Q: The target is the crossover junction endodeoxyribonuclease RuvC from the Parcubacteria group: MKILGIDPGTHRIGYGLILRKNGLKPVAYGVIEIQEGSILIAAEQFQKLLEKLKPNLVAVEKLFFSKNRKTALSVAQTRGILMLKILENKIPLVEYGPMEIKQAVTGYGLSDKKAVSFMVKRFLNMPEISGYDDASDALAIAITAANRIHLNNNL

The starting binder is a nanobody: QVQLVESGGGVVQPGRSLRLSCAASGFTFSFLAMGWYRQAPGKQRELVAYINLFGNPTRYADSVKGRFTISRDNSKNTMYLQMNSLKPEDTAVYYCARGGGERHAPDYWGQGTQVTVSS

The two are predicted to dock like this:
Amino acid sequence: MKILGIDPGTHRIGYGLILRKNGLKPVAYGVIEIQEGSILIAAEQFQKLLEKLKPNLVAVEKLFFSKNRKTALSVAQTRGILMLKILENKIPLVEYGPMEIKQAVTGYGLSDKKAVSFMVKRFLNMPEISGYDDASDALAIAITAANRIHLNNNL
Amino acid sequence: QVQLVESGGGVVQPGRSLRLSCAASGFTFSFLAMGWYRQAPGKQRELVAYINLFGNPTRYADSVKGRFTISRDNSKNTMYLQMNSLKPEDTAVYYCARGGGERHAPDYWGQGTQVTVSS
């Protein structure tokens, strides 16, 4: 089962694809570039990503209030476009809160981004590197889905 | 095992061209962004270019724009750096890197290939 985590932003979409088969294995991760305010570019780039990666499930973070209202509106627009594309492709979609994701990955719902990045790499047997990795948030969302979805609830 | 193997380095005169290759194995190459870094003697390793999983270049260092072209061939699991109009300042060890970008470090590195530009 391939689970795709998605972290939408203003200028890029974070993605993390994991394979759940006798454990968790990273298959794809990184970012794809979009243009702020361009619905068409976001939709086209994400459609290409779905066609390339062919996930069985997509997981996204629930939207929450941001201090920067301008950034929050742009992210919400992008997120809505991505959710539409997921539904059009008839791929199951699940959502998780930020504290849910942190708790699923680190065991502590108030963990910082460094702790999340560290635990993502340990869950997936990835090389440890210092600093923050933009793809780590997307992978954390995918791990959360993998830990919370039972096999008899999948397809 | 993930492996990244650079080739195509050498000694060339200023104004000449070289093409670097990075052969990748041990992972699904077409699913990941790739990049070239370089490290000159006594300097920090710096980003040269990135290419996304779709084959679109997403960044060039200002010092190489218009002279270098990053590309990839997913059917051969190979990334390339075409280096034109080489200058002595381009002398460095060039590294293939998997992942990475403007905001994060790569997760795997090649061993590097030496490029020397001198008369």

How does it sit?

A: CDR1 lies against target V27, A28 and Y29, CDR2 meets target I32, E33, K48, L49 and K52, and CDR3 reaches target R12, Y29, P127 and D133. Every structure and binding outcome here comes from computation, not experiment. Numbering is sequential along each chain, with no antibody scheme, and residues are the binder's unless assigned to the target.

Q: Does R98→V retain less affinity than its parent, the starting design?

A: Yes, it is predicted to retain less. R98 in CDR3 hydrogen-bonds to target Y29, which valine's side chain cannot do. That may be the cost, though the mutant has no reliable pose.

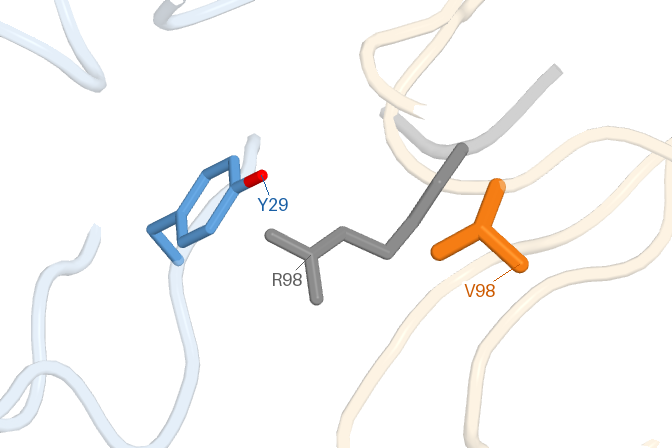
R98→V beside target Y29, with the old side chain gray, the new one orange and target residues blue. In every panel, a dashed line is a polar contact in that particular model; the text follows the consensus of the predictions, so the two can differ.

Q: Where does H104→F land relative to the parent?

A: Far below it in predicted binding. H104 in CDR3 rests against target D133 and hydrogen-bonds to it. The mutant's placement is uncertain, but a ring without polar atoms probably suits that carboxylate poorly.

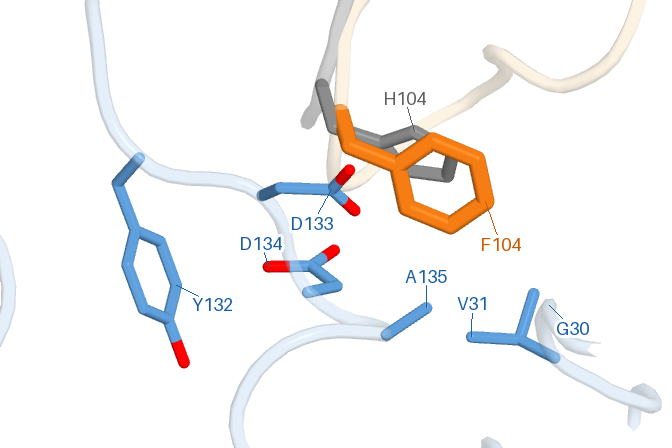
H104→F laid onto the parent's pose, near target Y132, D133 and D134.

Q: Where does F54→E/T58→N/R103→H stand?

A: Far behind the parent, as modelled. In the parent, F54 lies against target I32, K48, L49 and K52, T58 against target E33, and R103 against target R12. Putting a charge on F54's largely hydrocarbon patch could hurt, but no dependable pose emerges and the three effects cannot be separated.

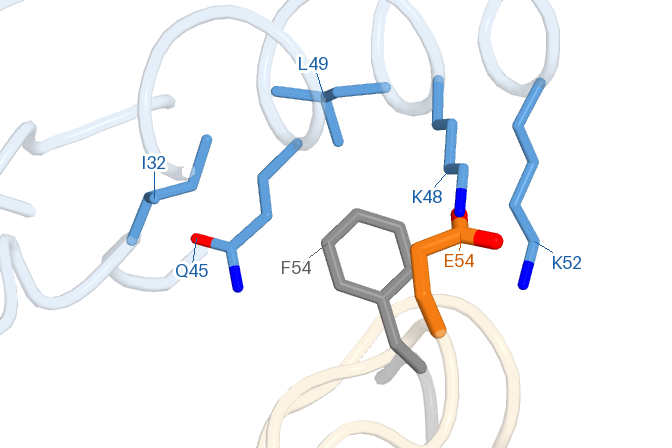
F54→E among target I32, K48, L49 and K52.

Q: Does R103→T/D107→Q/Y108→H favour binding or disfavour it?

A: It strongly disfavours predicted binding. These CDR3 substitutions alter R103's contact with target R12, D107's hydrogen bond to target Y29 and Y108's packing against target P127. The mutant cannot be placed reliably, so the cause stays open.

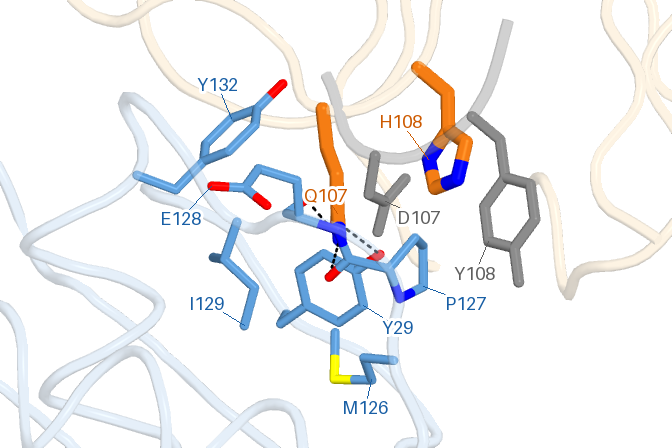
D107→Q/Y108→H near target Y29, P127 and I129.

Q: Does L32→F retain less affinity?

A: No, it is predicted to hold much more, and it becomes the parent. L32 in CDR1 touches target A28 and Y29, while phenylalanine also reaches target V27. The broader ring seems to cover this strand more fully. Elsewhere, D107 gains contact with target I129, while L53, T58 and R103 lose some packing.

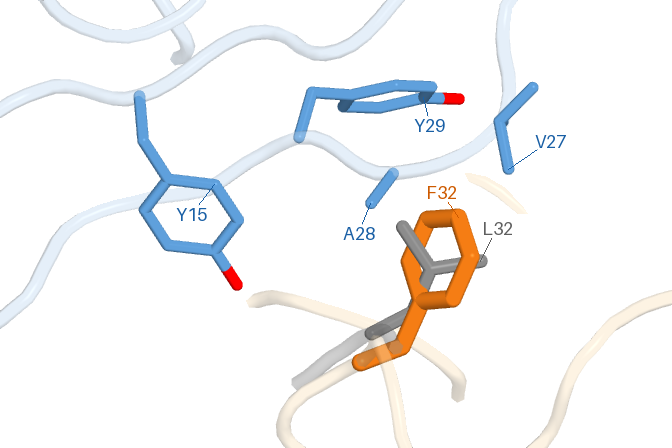
L32→F beside target V27, A28 and Y29.

Q: Where does F31→Y/F54→G/G100→K land?

A: Far below the parent in the predictions, with no trustworthy pose. F31 sits against target V27, A28, K52 and L53, whereas G100 has no lasting contact. Glycine removes the F54 ring from the target helix bearing K48 and L49, a plausible cost that this mutant does not isolate.

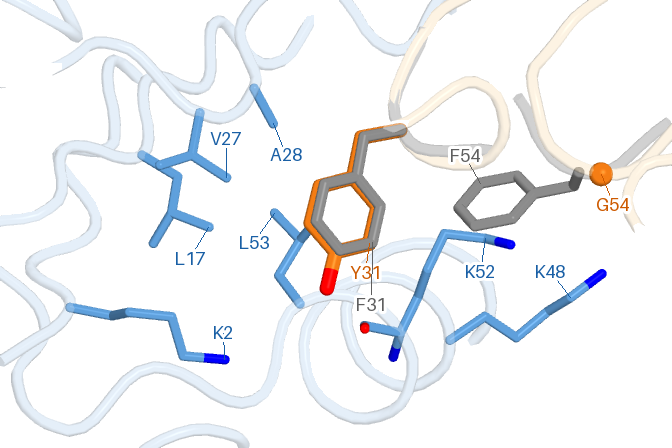
F31→Y/F54→G laid onto the parent's pose, near target V27, A28, K48 and K52.

Q: Where does P57→Y stand?

A: Ahead in predicted binding, so it is carried forward. P57 in CDR2 has no consistent partner, but tyrosine lies against target E33. Hydrogen bonds also appear from N52 to target E33 and from N56 to target Q45. Replacing rigid proline may both add surface and let the loop settle.

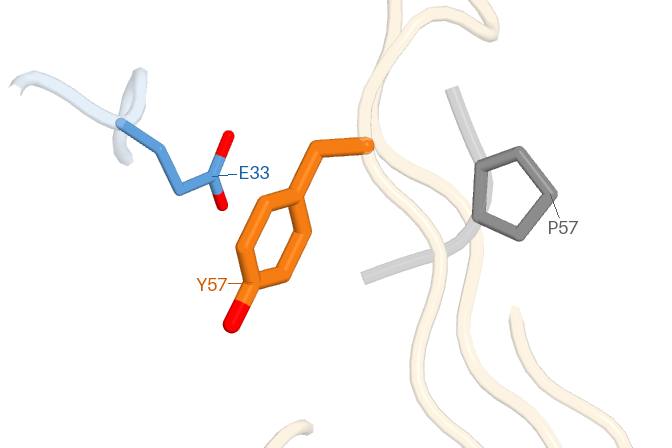
P57→Y beside target E33, with the old binder laid onto the new pose.

Q: Does L53→I favour binding or disfavour it?

A: It is predicted to disfavour it. L53 in CDR2 touches target Y15 and K52; isoleucine keeps both and adds target I32. The contacts do not explain the decline.

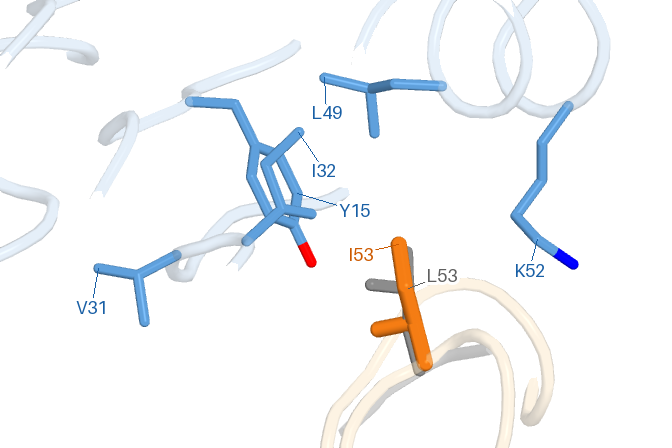
L53→I among target Y15, I32 and K52.

Q: Does R103→P retain less affinity?

A: No, predicted affinity is about the same, and the parent stays. R103 forms a salt bridge with target D134 but also presses against the like-charged target R12. Proline only grazes both, so losing an attraction and a repulsion together may cancel out.

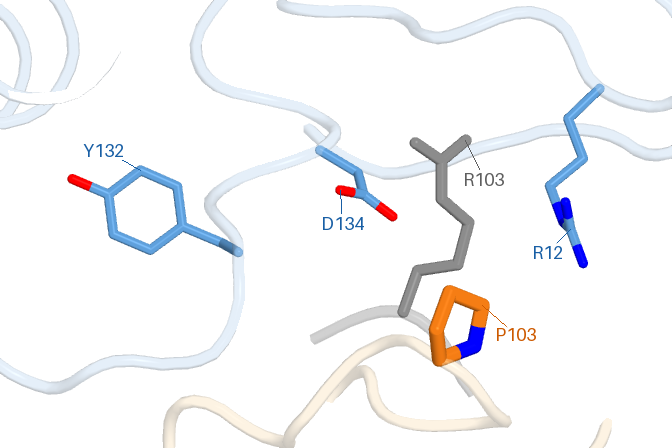
R103→P near target R12, Y132 and D134.

Q: Where does L53→I/G100→P/A105→P land?

A: Below the parent, as computed. Isoleucine again adds target I32, and the prolines, at positions with little contact before, merely brush the loop around target G131. G99 and E102 gain backbone hydrogen bonds to that glycine, and E102 pairs with target R12. However, F32 loses target V27 and A28, and R98 loses its bond to target Y29. Since L53→I alone also falls behind, the prolines' share is unclear.

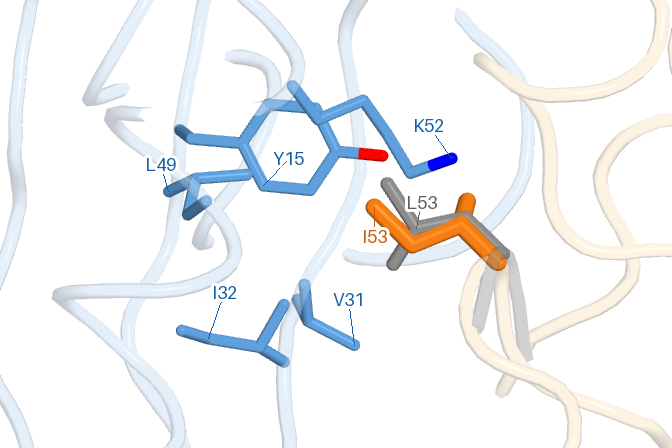
L53→I near target Y15, I32, L49 and K52.

Q: Where does R103→K stand?

A: Roughly level in predicted binding, and it is not kept. Lysine remains near the positive target R12 without arginine's salt bridge to target D134, and H104 loses its packing against target D133. That bridge again looks dispensable.

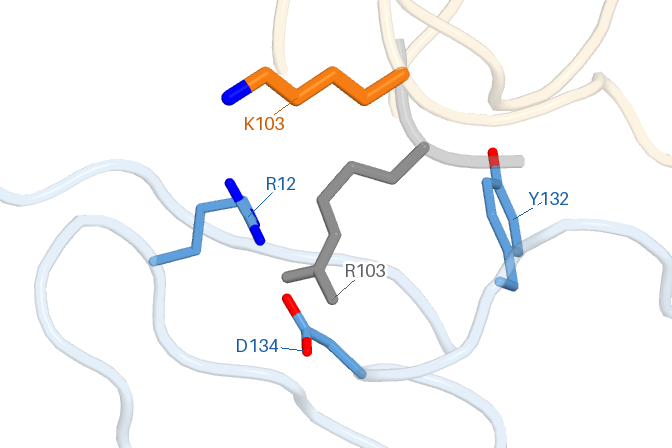
R103→K near target R12, Y132 and D134.

Q: Does S30→E/N56→D/H104→Q favour binding or disfavour it?

A: It favours predicted binding, and this mutant becomes the parent. S30 hardly reaches target K52, whereas glutamate forms a salt bridge with it. D56 keeps asparagine's hydrogen bond to target Q45 and adds a salt bridge to target K48. Where H104 only rests against target D133, glutamine hydrogen-bonds to it and to the backbone of target D134 and A135. Nearby, Y50 and Y57 gain packing while L53 and F54 lose some. Charge pairing and hydrogen bonding could both help, but no substitution earns the credit alone.

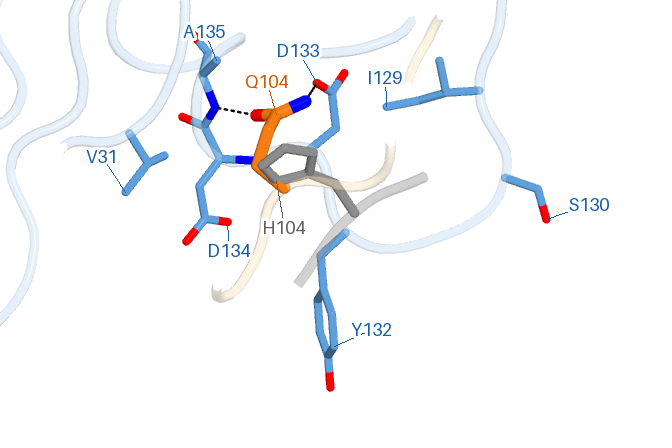
H104→Q beside target D133, D134 and A135.

Q: Does F54→D retain less affinity?

A: Yes, much less is predicted. F54 spreads across target Q45, K48, L49 and K52, and aspartate trades all that for a salt bridge with target K52. Lysines have long hydrocarbon stems, and covering these and the leucine apparently matters more here than pairing charges.

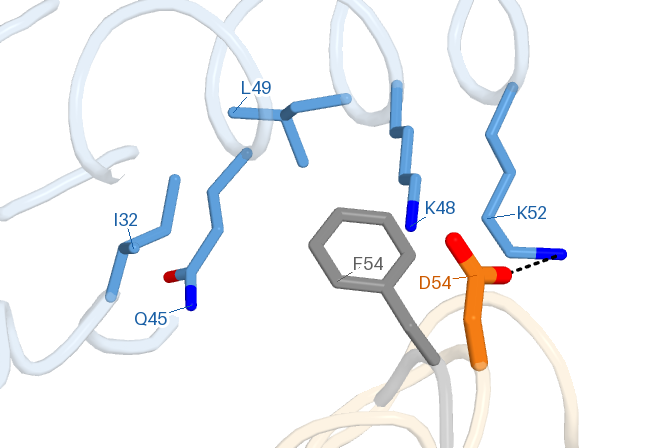
F54→D among target Q45, K48, L49 and K52.

Q: Where does L53→W/P106→G/D107→E land?

A: Far below the parent in modelled binding. L53 now only skims target Y15, I32, L49 and K52, P106 brushes target I129, and D107 hydrogen-bonds to target Y29. Tryptophan might crowd the site, glycine loosen CDR3 or glutamate overreach, but without a credible pose these remain guesses.

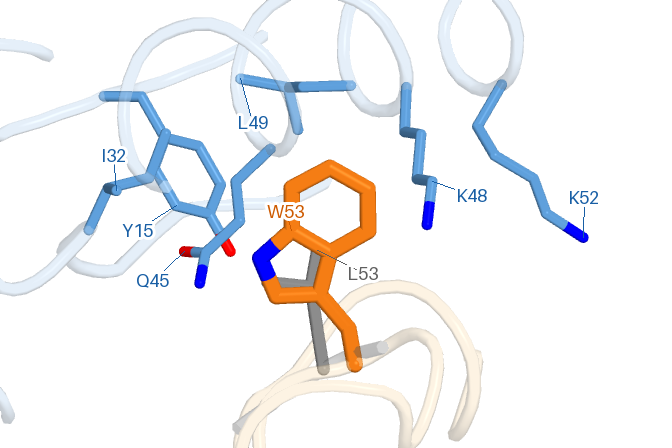
L53→W near target Y15, I32, L49 and K52.

Q: Where does Q104→P stand?

A: Behind the parent, by prediction. Proline touches target G30, V31 and A135 but gives up glutamine's hydrogen bonds to target D133, D134 and A135. Its lack of a donor probably matters, and the salt bridges from R59 to target E33 and from E102 to target R12 also disappear.

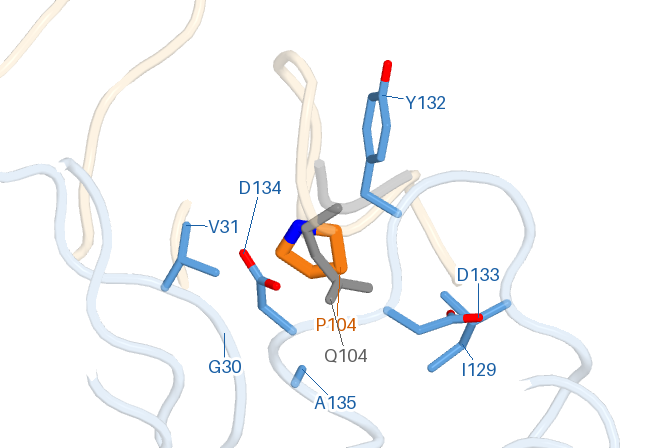
Q104→P near target G30, V31, D133 and A135.

Q: Does T28→I favour binding or disfavour it?

A: Neither, the predictions suggest, so the parent stays. T28 in CDR1 has no regular partner, and isoleucine only just reaches target V27. Some polar contacts shift elsewhere, but this position seems peripheral.

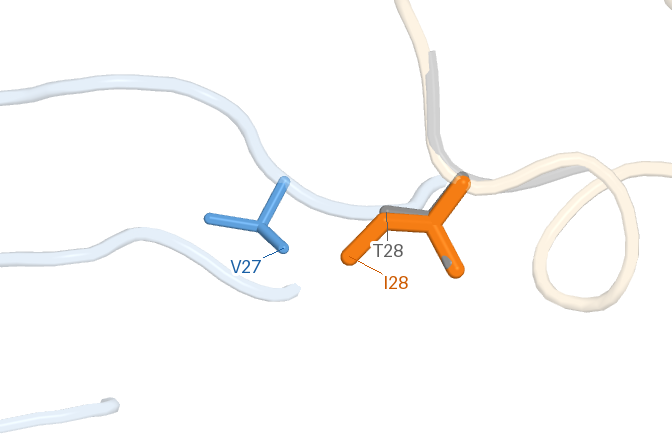
T28→I beside target V27.

Q: Does F31→Y retain less affinity?

A: No, it is expected to retain about the same, and F31 stays. Either ring lies against target V27, A28, K52 and L53, with a backbone hydrogen bond to target Y15. The tolerated hydroxyl suggests that the fall with F31→Y/F54→G/G100→K owes more to the other substitutions.

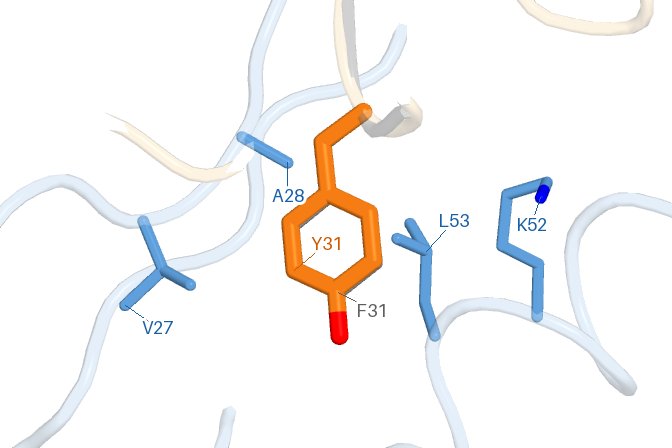
F31→Y among target V27, A28, K52 and L53.

Q: Where does Q104→F land?

A: Below the parent in predicted affinity. The ring leans on target Y132 in place of glutamine's hydrogen bonds around target D133, and the R59 and E102 salt bridges are lost. As with H104→F and Q104→P, packing appears a poor replacement for polar bonding here.

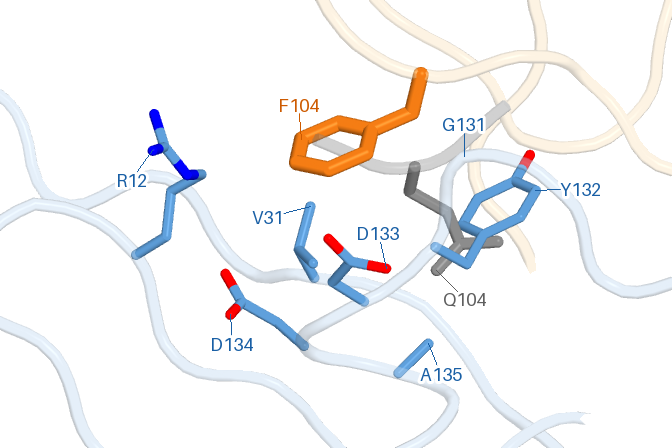
Q104→F near target Y132, D133, D134 and A135.

Q: Which design ranks highest overall?

A: The one carrying S30→E/L32→F/N56→D/P57→Y/H104→Q, which has a confidently modelled interface and is predicted to bind far better than the start: QVQLVESGGGVVQPGRSLRLSCAASGFTFEFFAMGWYRQAPGKQRELVAYINLFGDYTRYADSVKGRFTISRDNSKNTMYLQMNSLKPEDTAVYYCARGGGERQAPDYWGQGTQVTVSS

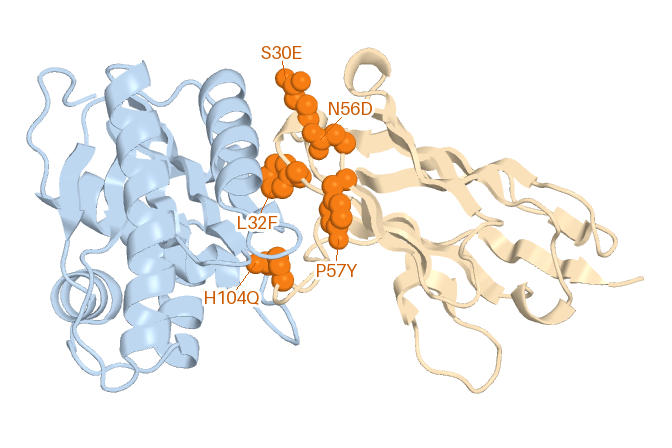
The whole final complex, with the target pale blue, the binder pale orange and side chains that differ from the start as orange spheres.

Q: What does this target want from a binder?

A: The predictions favour aromatic packing with polar contacts around it. That means phenylalanine at 32 and phenylalanine or tyrosine at 31 over target V27 and A28, F54 against the target helix, and Y57 against target E33. Acids at 30 and 56 complement target K52 and K48, though their support comes only jointly with Q104. In CDR3, the predictions favour a hydrogen-bonding side chain such as glutamine at 104, and R98 bonded to target Y29. D107 shares that partner but is never varied alone.

Positions 28 and 103 tolerate the single substitutions tried. The predictions argue against an acid at 54 despite the nearby lysines, phenylalanine or proline at 104, valine at 98 and isoleucine at 53.